The target is a DUF6894 domain-containing protein from Sphingomonadaceae: MPRYYFHVEDGQSYTDLQGTELDDLQAARRQAVRFAGSLLADQPEQFWGAGEWTMNVADEEGRTLFTLSFHASGPAEESKVGDTAHSR

The starting binder is a nanobody, numbered sequentially: DVQLVESGGGVVQPGGSLRLSCVASGYTISNKNVGWYRQAPGKEREKVAHIYFGNYPIYADSAKGRFTISRDESKNTVYLQMNSLRPEDTAAYYCRARDFFSGEEYWGQGTLVTVSS

Modelled complex:
Amino acid sequence: MPRYYFHVEDGQSYTDLQGTELDDLQAARRQAVRFAGSLLADQPEQFWGAGEWTMNVADEEGRTLFTLSFHASGPAEESKVGDTAHSR
Amino acid sequence: DVQLVESGGGVVQPGGSLRLSCVASGYTISNKNVGWYRQAPGKEREKVAHIYFGNYPIYADSAKGRFTISRDESKNTVYLQMNSLRPEDTAAYYCRARDFFSGEEYWGQGTLVTVSS
Repeated sequence: MPRYYFHVEDGQSYTDLQGTELDDLQAARRQAVRFAGSLLADQPEQFWGAGEWTMNVADEEGRTLFTLSFHASGPAEESKVGDTAHSR
Repeated sequence: DVQLVESGGGVVQPGGSLRLSCVASGYTISNKNVGWYRQAPGKEREKVAHIYFGNYPIYADSAKGRFTISRDESKNTVYLQMNSLRPEDTAAYYCRARDFFSGEEYWGQGTLVTVSS
């Protein structure tokens, strides 16, 4: 079975050194979603503390197969609140 | 039948170390979310450390820098290495395996840790 590596950037860098054997790429995609969901649910503060929350899934040679990204956008990013409207 | 069996508890002096083990049977802990919880007498049970898919660890503030969670898939076992133990770490320690999406949940019976001078 192929081995997949799940690296996480959530305000801190986590490098998956061991990897996990999964049946195929579809299994890796399902597992990446399950893993990301579990982390986000259990650490909501990590999400808001990170500039960008990402999971990079790579093969044994370190080549990126796909990336999951989570981010928030809204009025604060567009400077719609009073304090941020005066920032330059 | 699914069983999680904790071991490695005992009595140690402050500053000492213990290594807890959680051995699973009837349940494969590879790629599973497994955590350690503790409950001191008269207190609510609290999270200590969790290991997620990909061996990603999460620690409670009280455990950071002192405790290390790890997994040995060949032995179907999760470990909690506890260093620099304090009297406040005295509790029954429980292993929990859970799948967030399926609602699957299993608990061990606990192992007692006593830190006293």

All structures and binding outcomes here are computed predictions, with no affinity measurements behind them.

## Mutant 1: Gly54Asn and Tyr56Lys

In the binder's CDR2 loop, the Gly54 backbone hydrogen-bonds to target Tyr14. Binder Tyr56 packs against target Val8, Tyr14, Phe35 and Leu39 and hydrogen-bonds to Asp10. Is binding predicted to be better with Gly54Asn and Tyr56Lys?

Result: Yes, better, and this becomes the baseline. Asn54 keeps the backbone bond, adds a hydrogen bond to the target's Phe6 backbone and rests against Phe35. Lys56 forms a salt bridge with target Asp10 and a backbone bond to Tyr14. The added polar pairing probably helps, though neither mutation can be credited alone.

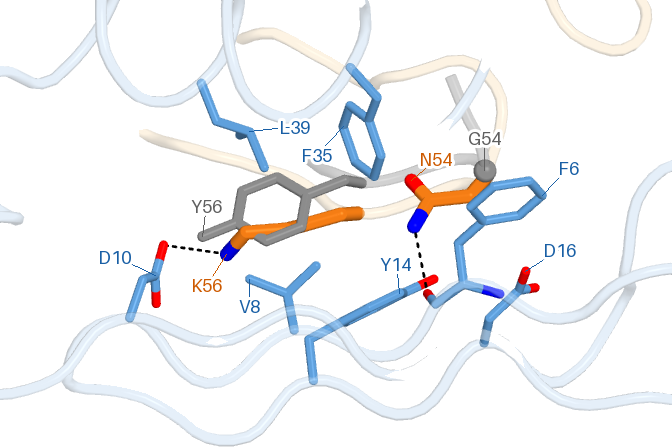
Gly54Asn and Tyr56Lys near target Phe6, Asp10, Tyr14 and Phe35, with old side chains gray, new ones orange and target residues blue. These views use one predicted model apiece and draw its polar contacts as dashes; the text goes by what most predictions agree on, which may be fewer bonds.

## Mutant 2: Phe53Val

Binder Phe53, in CDR2, lies against target Phe6, Gln31 and Phe35. Is Phe53Val a predicted improvement over the baseline?

Result: No, a large step backward, with no reliable binding pose. Valine is probably too short to reach both target rings.

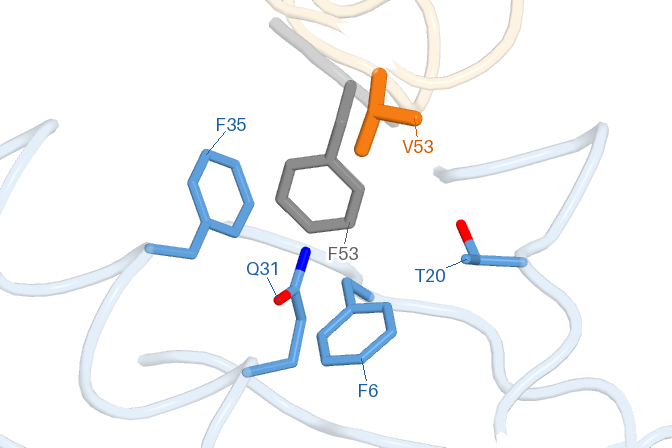
Phe53Val overlaid on the baseline pose, near target Phe6, Gln31 and Phe35.

## Mutant 3: Tyr52Met and Asn55Gln

In CDR2, Tyr52 touches target Phe35 and Leu39 and hydrogen-bonds to Asp42, while Asn55 bonds to target Tyr14 and Gln18. After Tyr52Met and Asn55Gln, should the nanobody bind more or less avidly?

Result: Much less avidly, it seems, and the model cannot place it with confidence. Methionine lacks tyrosine's ring and hydroxyl, and glutamine extends the amide's reach; either could be responsible.

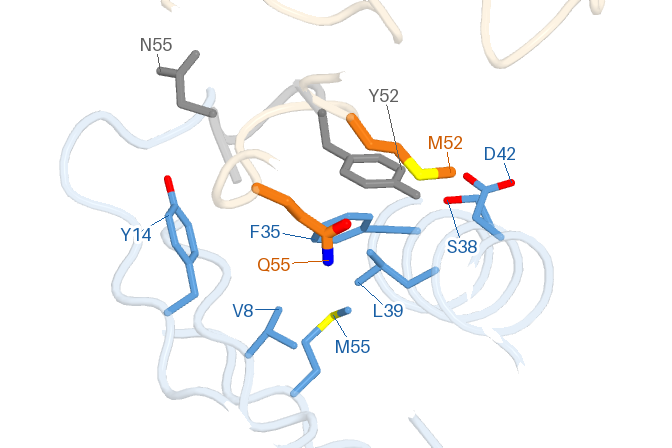
Tyr52Met and Asn55Gln overlaid on the baseline pose, near target Tyr14, Phe35 and Asp42.

## Mutant 4: Tyr52Val and Ile58Thr

Binder Tyr52 spans target Phe35, Leu39 and Asp42, and Ile58, also in CDR2, touches target Gln43. What is the predicted verdict on Tyr52Val with Ile58Thr?

Result: Strongly unfavorable, with no dependable pose. Losing Tyr52 is again a plausible cause, although the smaller, more polar Thr58 may contribute.

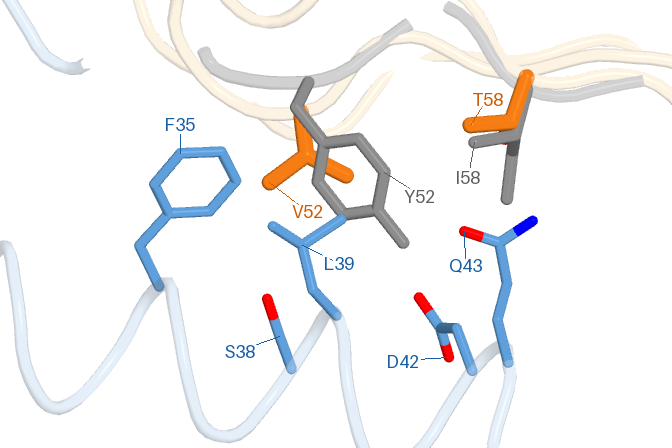
Tyr52Val and Ile58Thr overlaid on the baseline pose, near target Phe35, Asp42 and Gln43.

## Mutant 5: Asn54Trp

Binder Asn54 hydrogen-bonds with target Phe6 and Tyr14 and contacts Phe35. Is Asn54Trp expected to be deleterious to binding?

Result: Yes, severely, and no convincing complex emerges. The bulky indole probably cannot fit where the small amide sits.

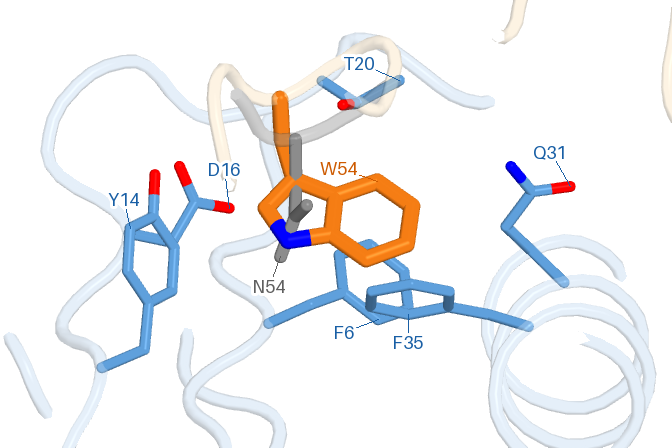
Asn54Trp overlaid on the baseline pose, near target Phe6, Tyr14 and Phe35.

## Mutant 6: Pro57Ile

Pro57, in CDR2, rests on target Tyr14. Should Pro57Ile bind worse than the baseline?

Result: No, it is predicted to bind better and becomes the baseline. Ile57 makes no lasting target contact, but binder Phe53, Asn54 and Phe100 gain contacts with target Thr20, Asp16 and Gln31, respectively. Removing proline's backbone constraint may let the loop settle more closely.

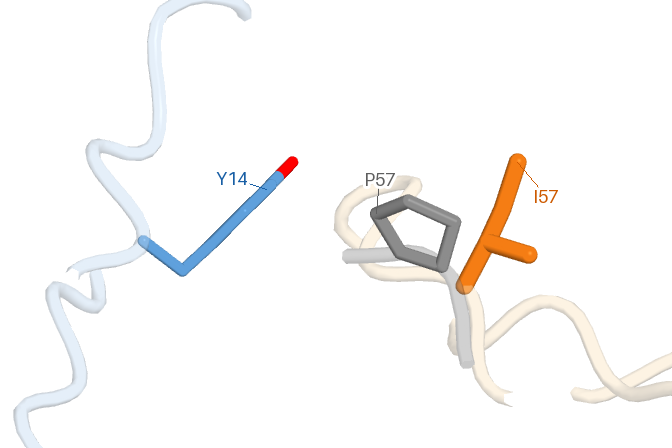
Pro57Ile beside target Tyr14.

## Mutant 7: Asn55Gly and Phe100Leu

Binder Asn55 hydrogen-bonds to target Gln18, and Phe100, in CDR3, touches target Gln31. Is binding predicted to improve with Asn55Gly and Phe100Leu?

Result: No, it is far worse. Gly55 only grazes target Gln18, and Leu100 sits against Phe35 and Ser38. Binder Lys56 and Ile58 each lose a packing contact. The missing amide and a floppier CDR2 may be responsible, but the mutations are not separated here.

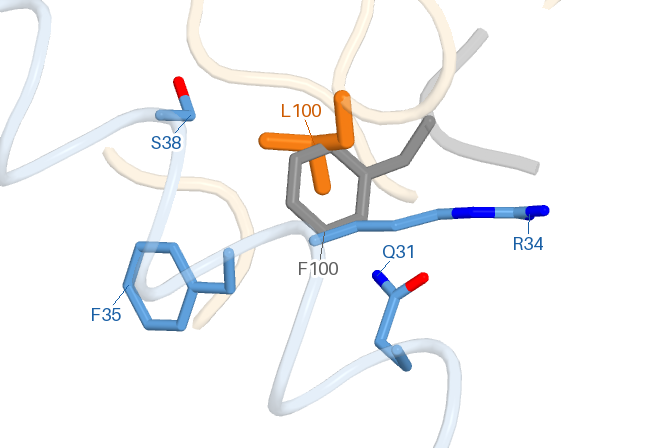
Phe100Leu near target Gln31, Phe35 and Ser38.

## Mutant 8: Lys56Tyr and Phe100Leu

Binder Lys56 forms a salt bridge with target Asp10 and contacts Tyr14, Phe35 and Leu39; Phe100 meets target Gln31. Do Lys56Tyr and Phe100Leu give a predicted improvement?

Result: No, the mutant is on par, and the baseline stays. Tyr56 retains the packing and hydrogen-bonds to target Asp10 and Gln12, perhaps compensating for the salt bridge. Leu100 touches target Phe35.

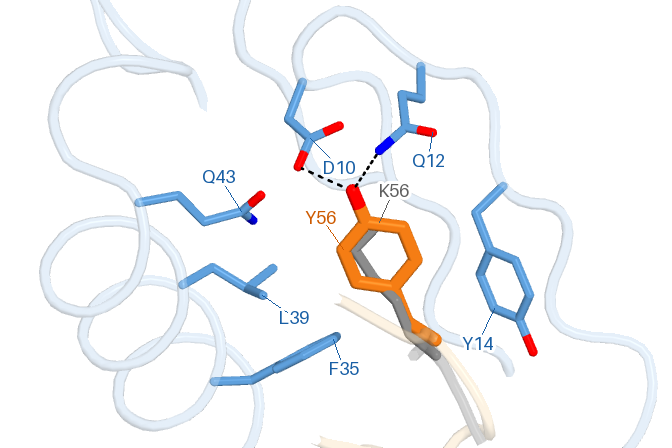
Lys56Tyr near target Asp10, Gln12, Tyr14 and Leu39.

## Mutant 9: Asn54Trp

In the Ile57 baseline, Asn54 contacts target Asp16 as well as Phe6, Tyr14 and Phe35. Should Asn54Trp now bind more or less avidly?

Result: Far less avidly, by prediction, again without a trustworthy pose. Replacing the proline apparently makes no room for tryptophan.

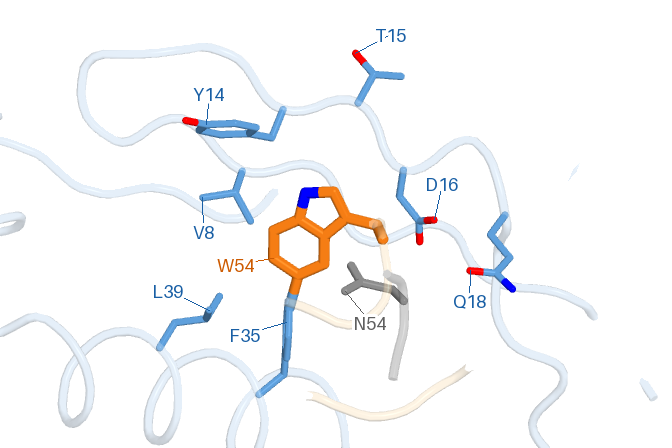
Asn54Trp near target Tyr14, Asp16 and Phe35.

## Mutant 10: Phe53Pro

Binder Phe53 nestles among target Phe6, Thr20, Gln31 and Phe35. What is the computed verdict on Phe53Pro?

Result: Very unfavorable, with the binding position left uncertain. Like valine, proline probably leaves the ring's space unfilled, and it may also distort the loop.

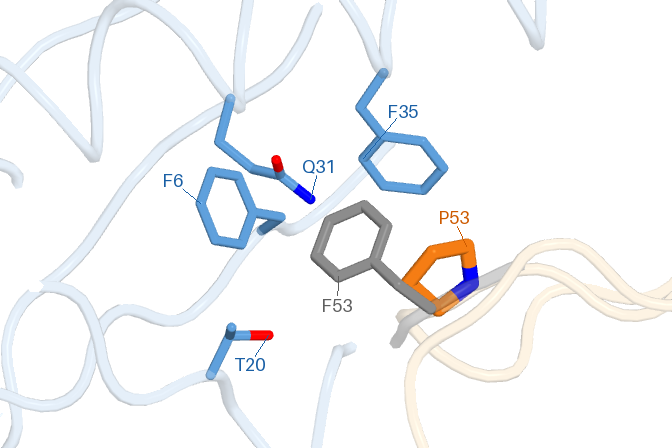
Phe53Pro near target Phe6, Thr20, Gln31 and Phe35.

## Mutant 11: Phe101Leu

Phe101, in CDR3, touches target Leu22. Is Phe101Leu predicted to be deleterious?

Result: No, it is highly advantageous and becomes the baseline. Leu101 lies against target Arg30 and Gln31, and binder Phe100 gains contact with target Ser38. The smaller side chain may let CDR3 sit more snugly along the target helix.

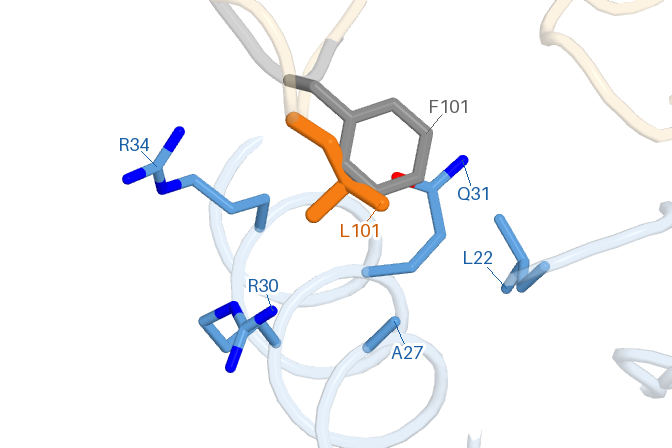
Phe101Leu near target Leu22, Arg30 and Gln31.

## Mutant 12: Phe100Leu

Binder Phe100 now covers target Gln31, Arg34, Phe35 and Ser38, with a backbone hydrogen bond to Arg34. Should Phe100Leu alone bind worse than the baseline?

Result: Yes, far worse in the prediction. Leu100 keeps target Arg34 and Phe35 but loses Gln31 and Ser38. The ring's breadth seems to matter more now that it covers more helix, which could explain why mutant 8 tolerated leucine.

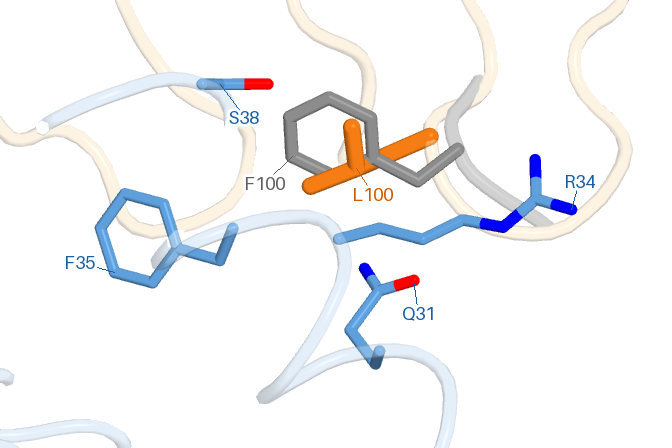
Phe100Leu near target Gln31, Arg34, Phe35 and Ser38.

## Mutant 13: Asn54Lys and Phe100Leu

Binder Asn54 bonds to target Phe6 and Tyr14 beside Asp16, while Phe100 lies along the target helix. Is binding expected to be better with Asn54Lys and Phe100Leu?

Result: No, much worse, and no credible pose is found. Phe100Leu is already costly alone; the long lysine may additionally crowd its site, despite the nearby target aspartate.

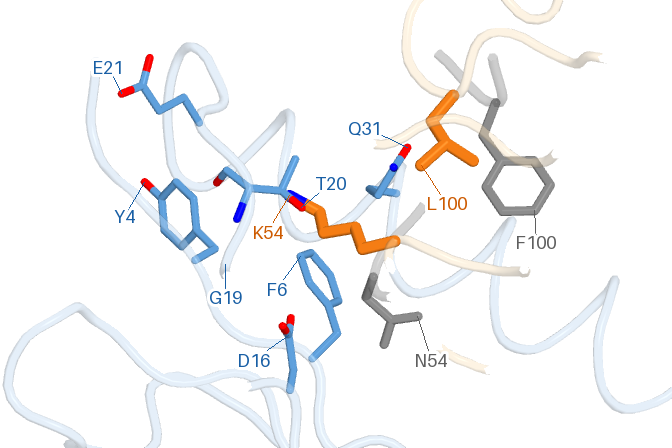
Asn54Lys and Phe100Leu overlaid on the baseline pose, near target Phe6, Asp16 and Gln31.

## Mutant 14: Lys56Tyr and Phe100Tyr

Binder Lys56 pairs with target Asp10, and Phe100 contacts target Gln31, Arg34, Phe35 and Ser38. Is Lys56Tyr with Phe100Tyr a predicted improvement?

Result: No, a major step backward. Tyr56 again bonds to target Asp10 and Gln12, but Tyr100 retains only Gln31. Binder Asn31, in CDR1, loses hydrogen bonds to target Gly19 and Thr20. The added hydroxyl at position 100 may disturb the fit, though its effect is not isolated.

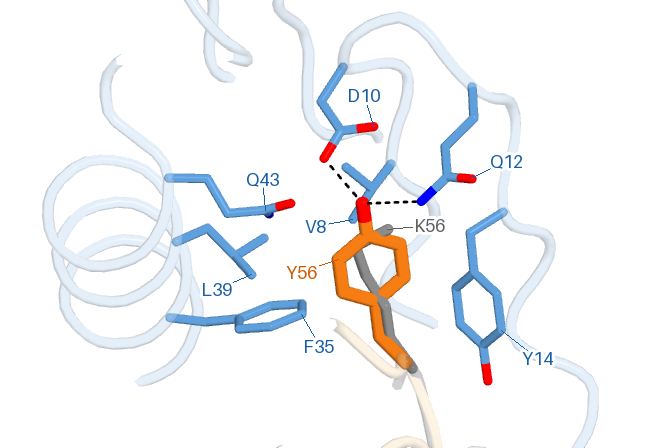
Lys56Tyr near target Asp10, Gln12, Tyr14 and Phe35.

## Mutant 15: Asn54Tyr

Binder Asn54 sits among target Phe6, Tyr14, Asp16 and Phe35. After Asn54Tyr, is binding expected to be more or less avid?

Result: Much less avid, it seems, with no well-defined pose. Tyrosine, like tryptophan and lysine, is probably too large here.

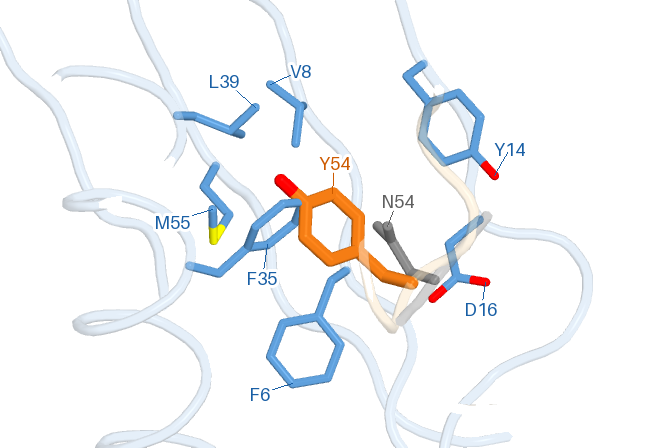
Asn54Tyr overlaid on the baseline pose, near target Phe6, Tyr14, Asp16 and Phe35.

## Mutant 16: Phe100Gln

Binder Phe100 packs along the target helix from Gln31 to Ser38. What is the predicted verdict on Phe100Gln?

Result: Unfavorable, with weaker binding. Gln100 touches target Gln31, Arg34 and Phe35 and hydrogen-bonds to Ser38 and the Arg34 backbone. These bonds may only partly repay the loss of a broad nonpolar face.

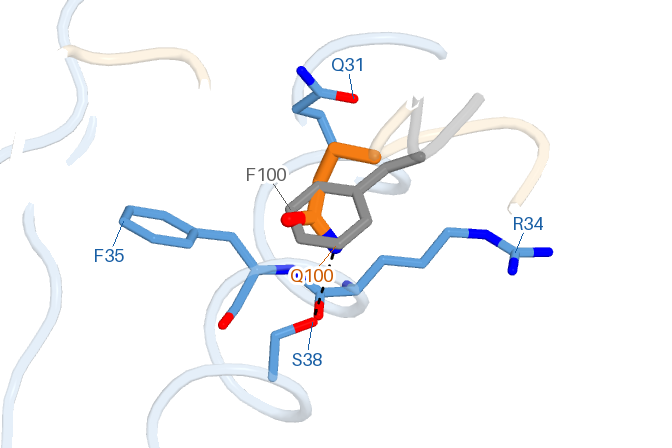
Phe100Gln near target Gln31, Arg34, Phe35 and Ser38.

## Mutant 17: Tyr52Ile and Leu101Gln

Binder Tyr52 contacts target Phe35, Leu39 and Asp42, while Leu101 touches target Arg30 and Gln31. Are Tyr52Ile and Leu101Gln expected to be deleterious?

Result: Yes, strongly, and the pose is unresolved. Isoleucine cannot hydrogen-bond to target Asp42, and glutamine makes a nonpolar contact polar; either may matter.

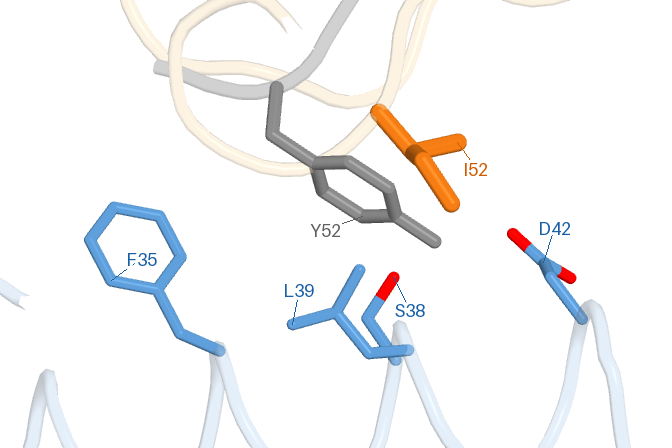
Tyr52Ile near target Phe35, Leu39 and Asp42.

## Mutant 18: Phe100Ile

The binder's Phe100 ring meets target Gln31, Arg34, Phe35 and Ser38. Should Phe100Ile bind worse than the baseline?

Result: Yes, predicted binding is worse. Ile100 reaches only target Gln31, and binder Leu101 loses target Arg30 and Gln31. Hydrophobicity without the ring's shape seems insufficient.

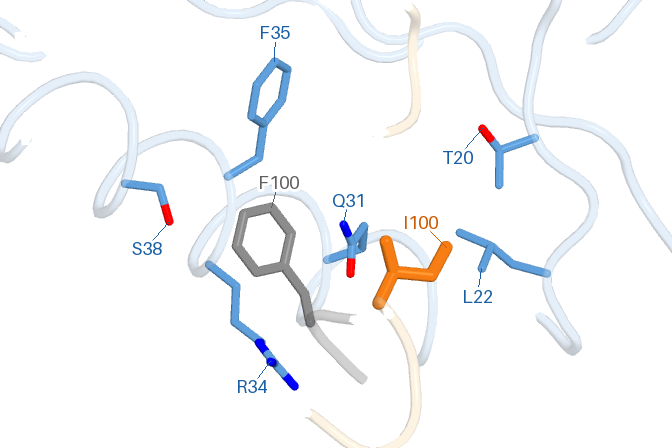
Phe100Ile near target Gln31, Arg34, Phe35 and Ser38.

## The final design

Mutant 11 is the best overall, carrying Gly54Asn, Tyr56Lys, Pro57Ile and Phe101Leu. It has a confidently modelled interface and is predicted to bind far better than the starting nanobody.

Its sequence is: DVQLVESGGGVVQPGGSLRLSCVASGYTISNKNVGWYRQAPGKEREKVAHIYFNNKIIYADSAKGRFTISRDESKNTVYLQMNSLRPEDTAAYYCRARDFLSGEEYWGQGTLVTVSS

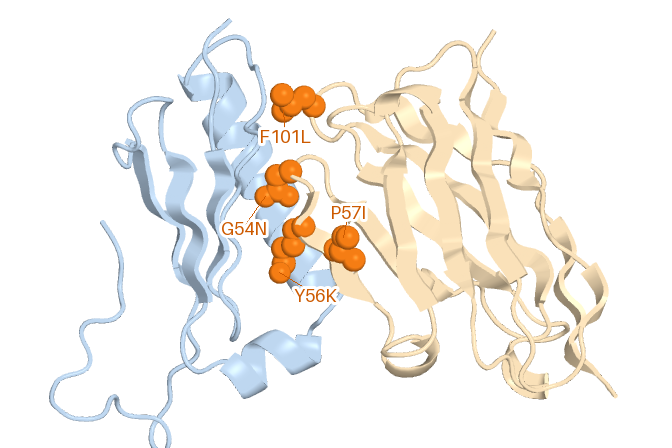
The final complex, with the target pale blue, the binder pale orange and the mutated side chains as orange spheres.

## What the predictions favor

CDR2 carries most of the interface, around target Phe35. The predictions favor phenylalanine at binder position 53, against target Phe6 and Phe35, and a compact asparagine at 54, bonding to the target backbone. They also support keeping Tyr52 for target Asp42 and Asn55 for target Gln18, although these change only alongside other mutations. Binder position 56 suits a long side chain that packs on target Tyr14 and Leu39 while bonding to Asp10; lysine does so, and tyrosine may serve. At 57, isoleucine is preferred to proline.

In CDR3, the favored pairing is Phe100 with Leu101, lying along the target helix from Arg30 to Ser38. Binder Asn31 adds hydrogen bonds to target Gly19 and Thr20, and framework Lys47 a salt bridge to target Asp42, though neither is tested by mutation.

The predictions argue against small residues at binder position 53, large ones at 54, removing Tyr52, and replacing Phe100 once Leu101 is in place.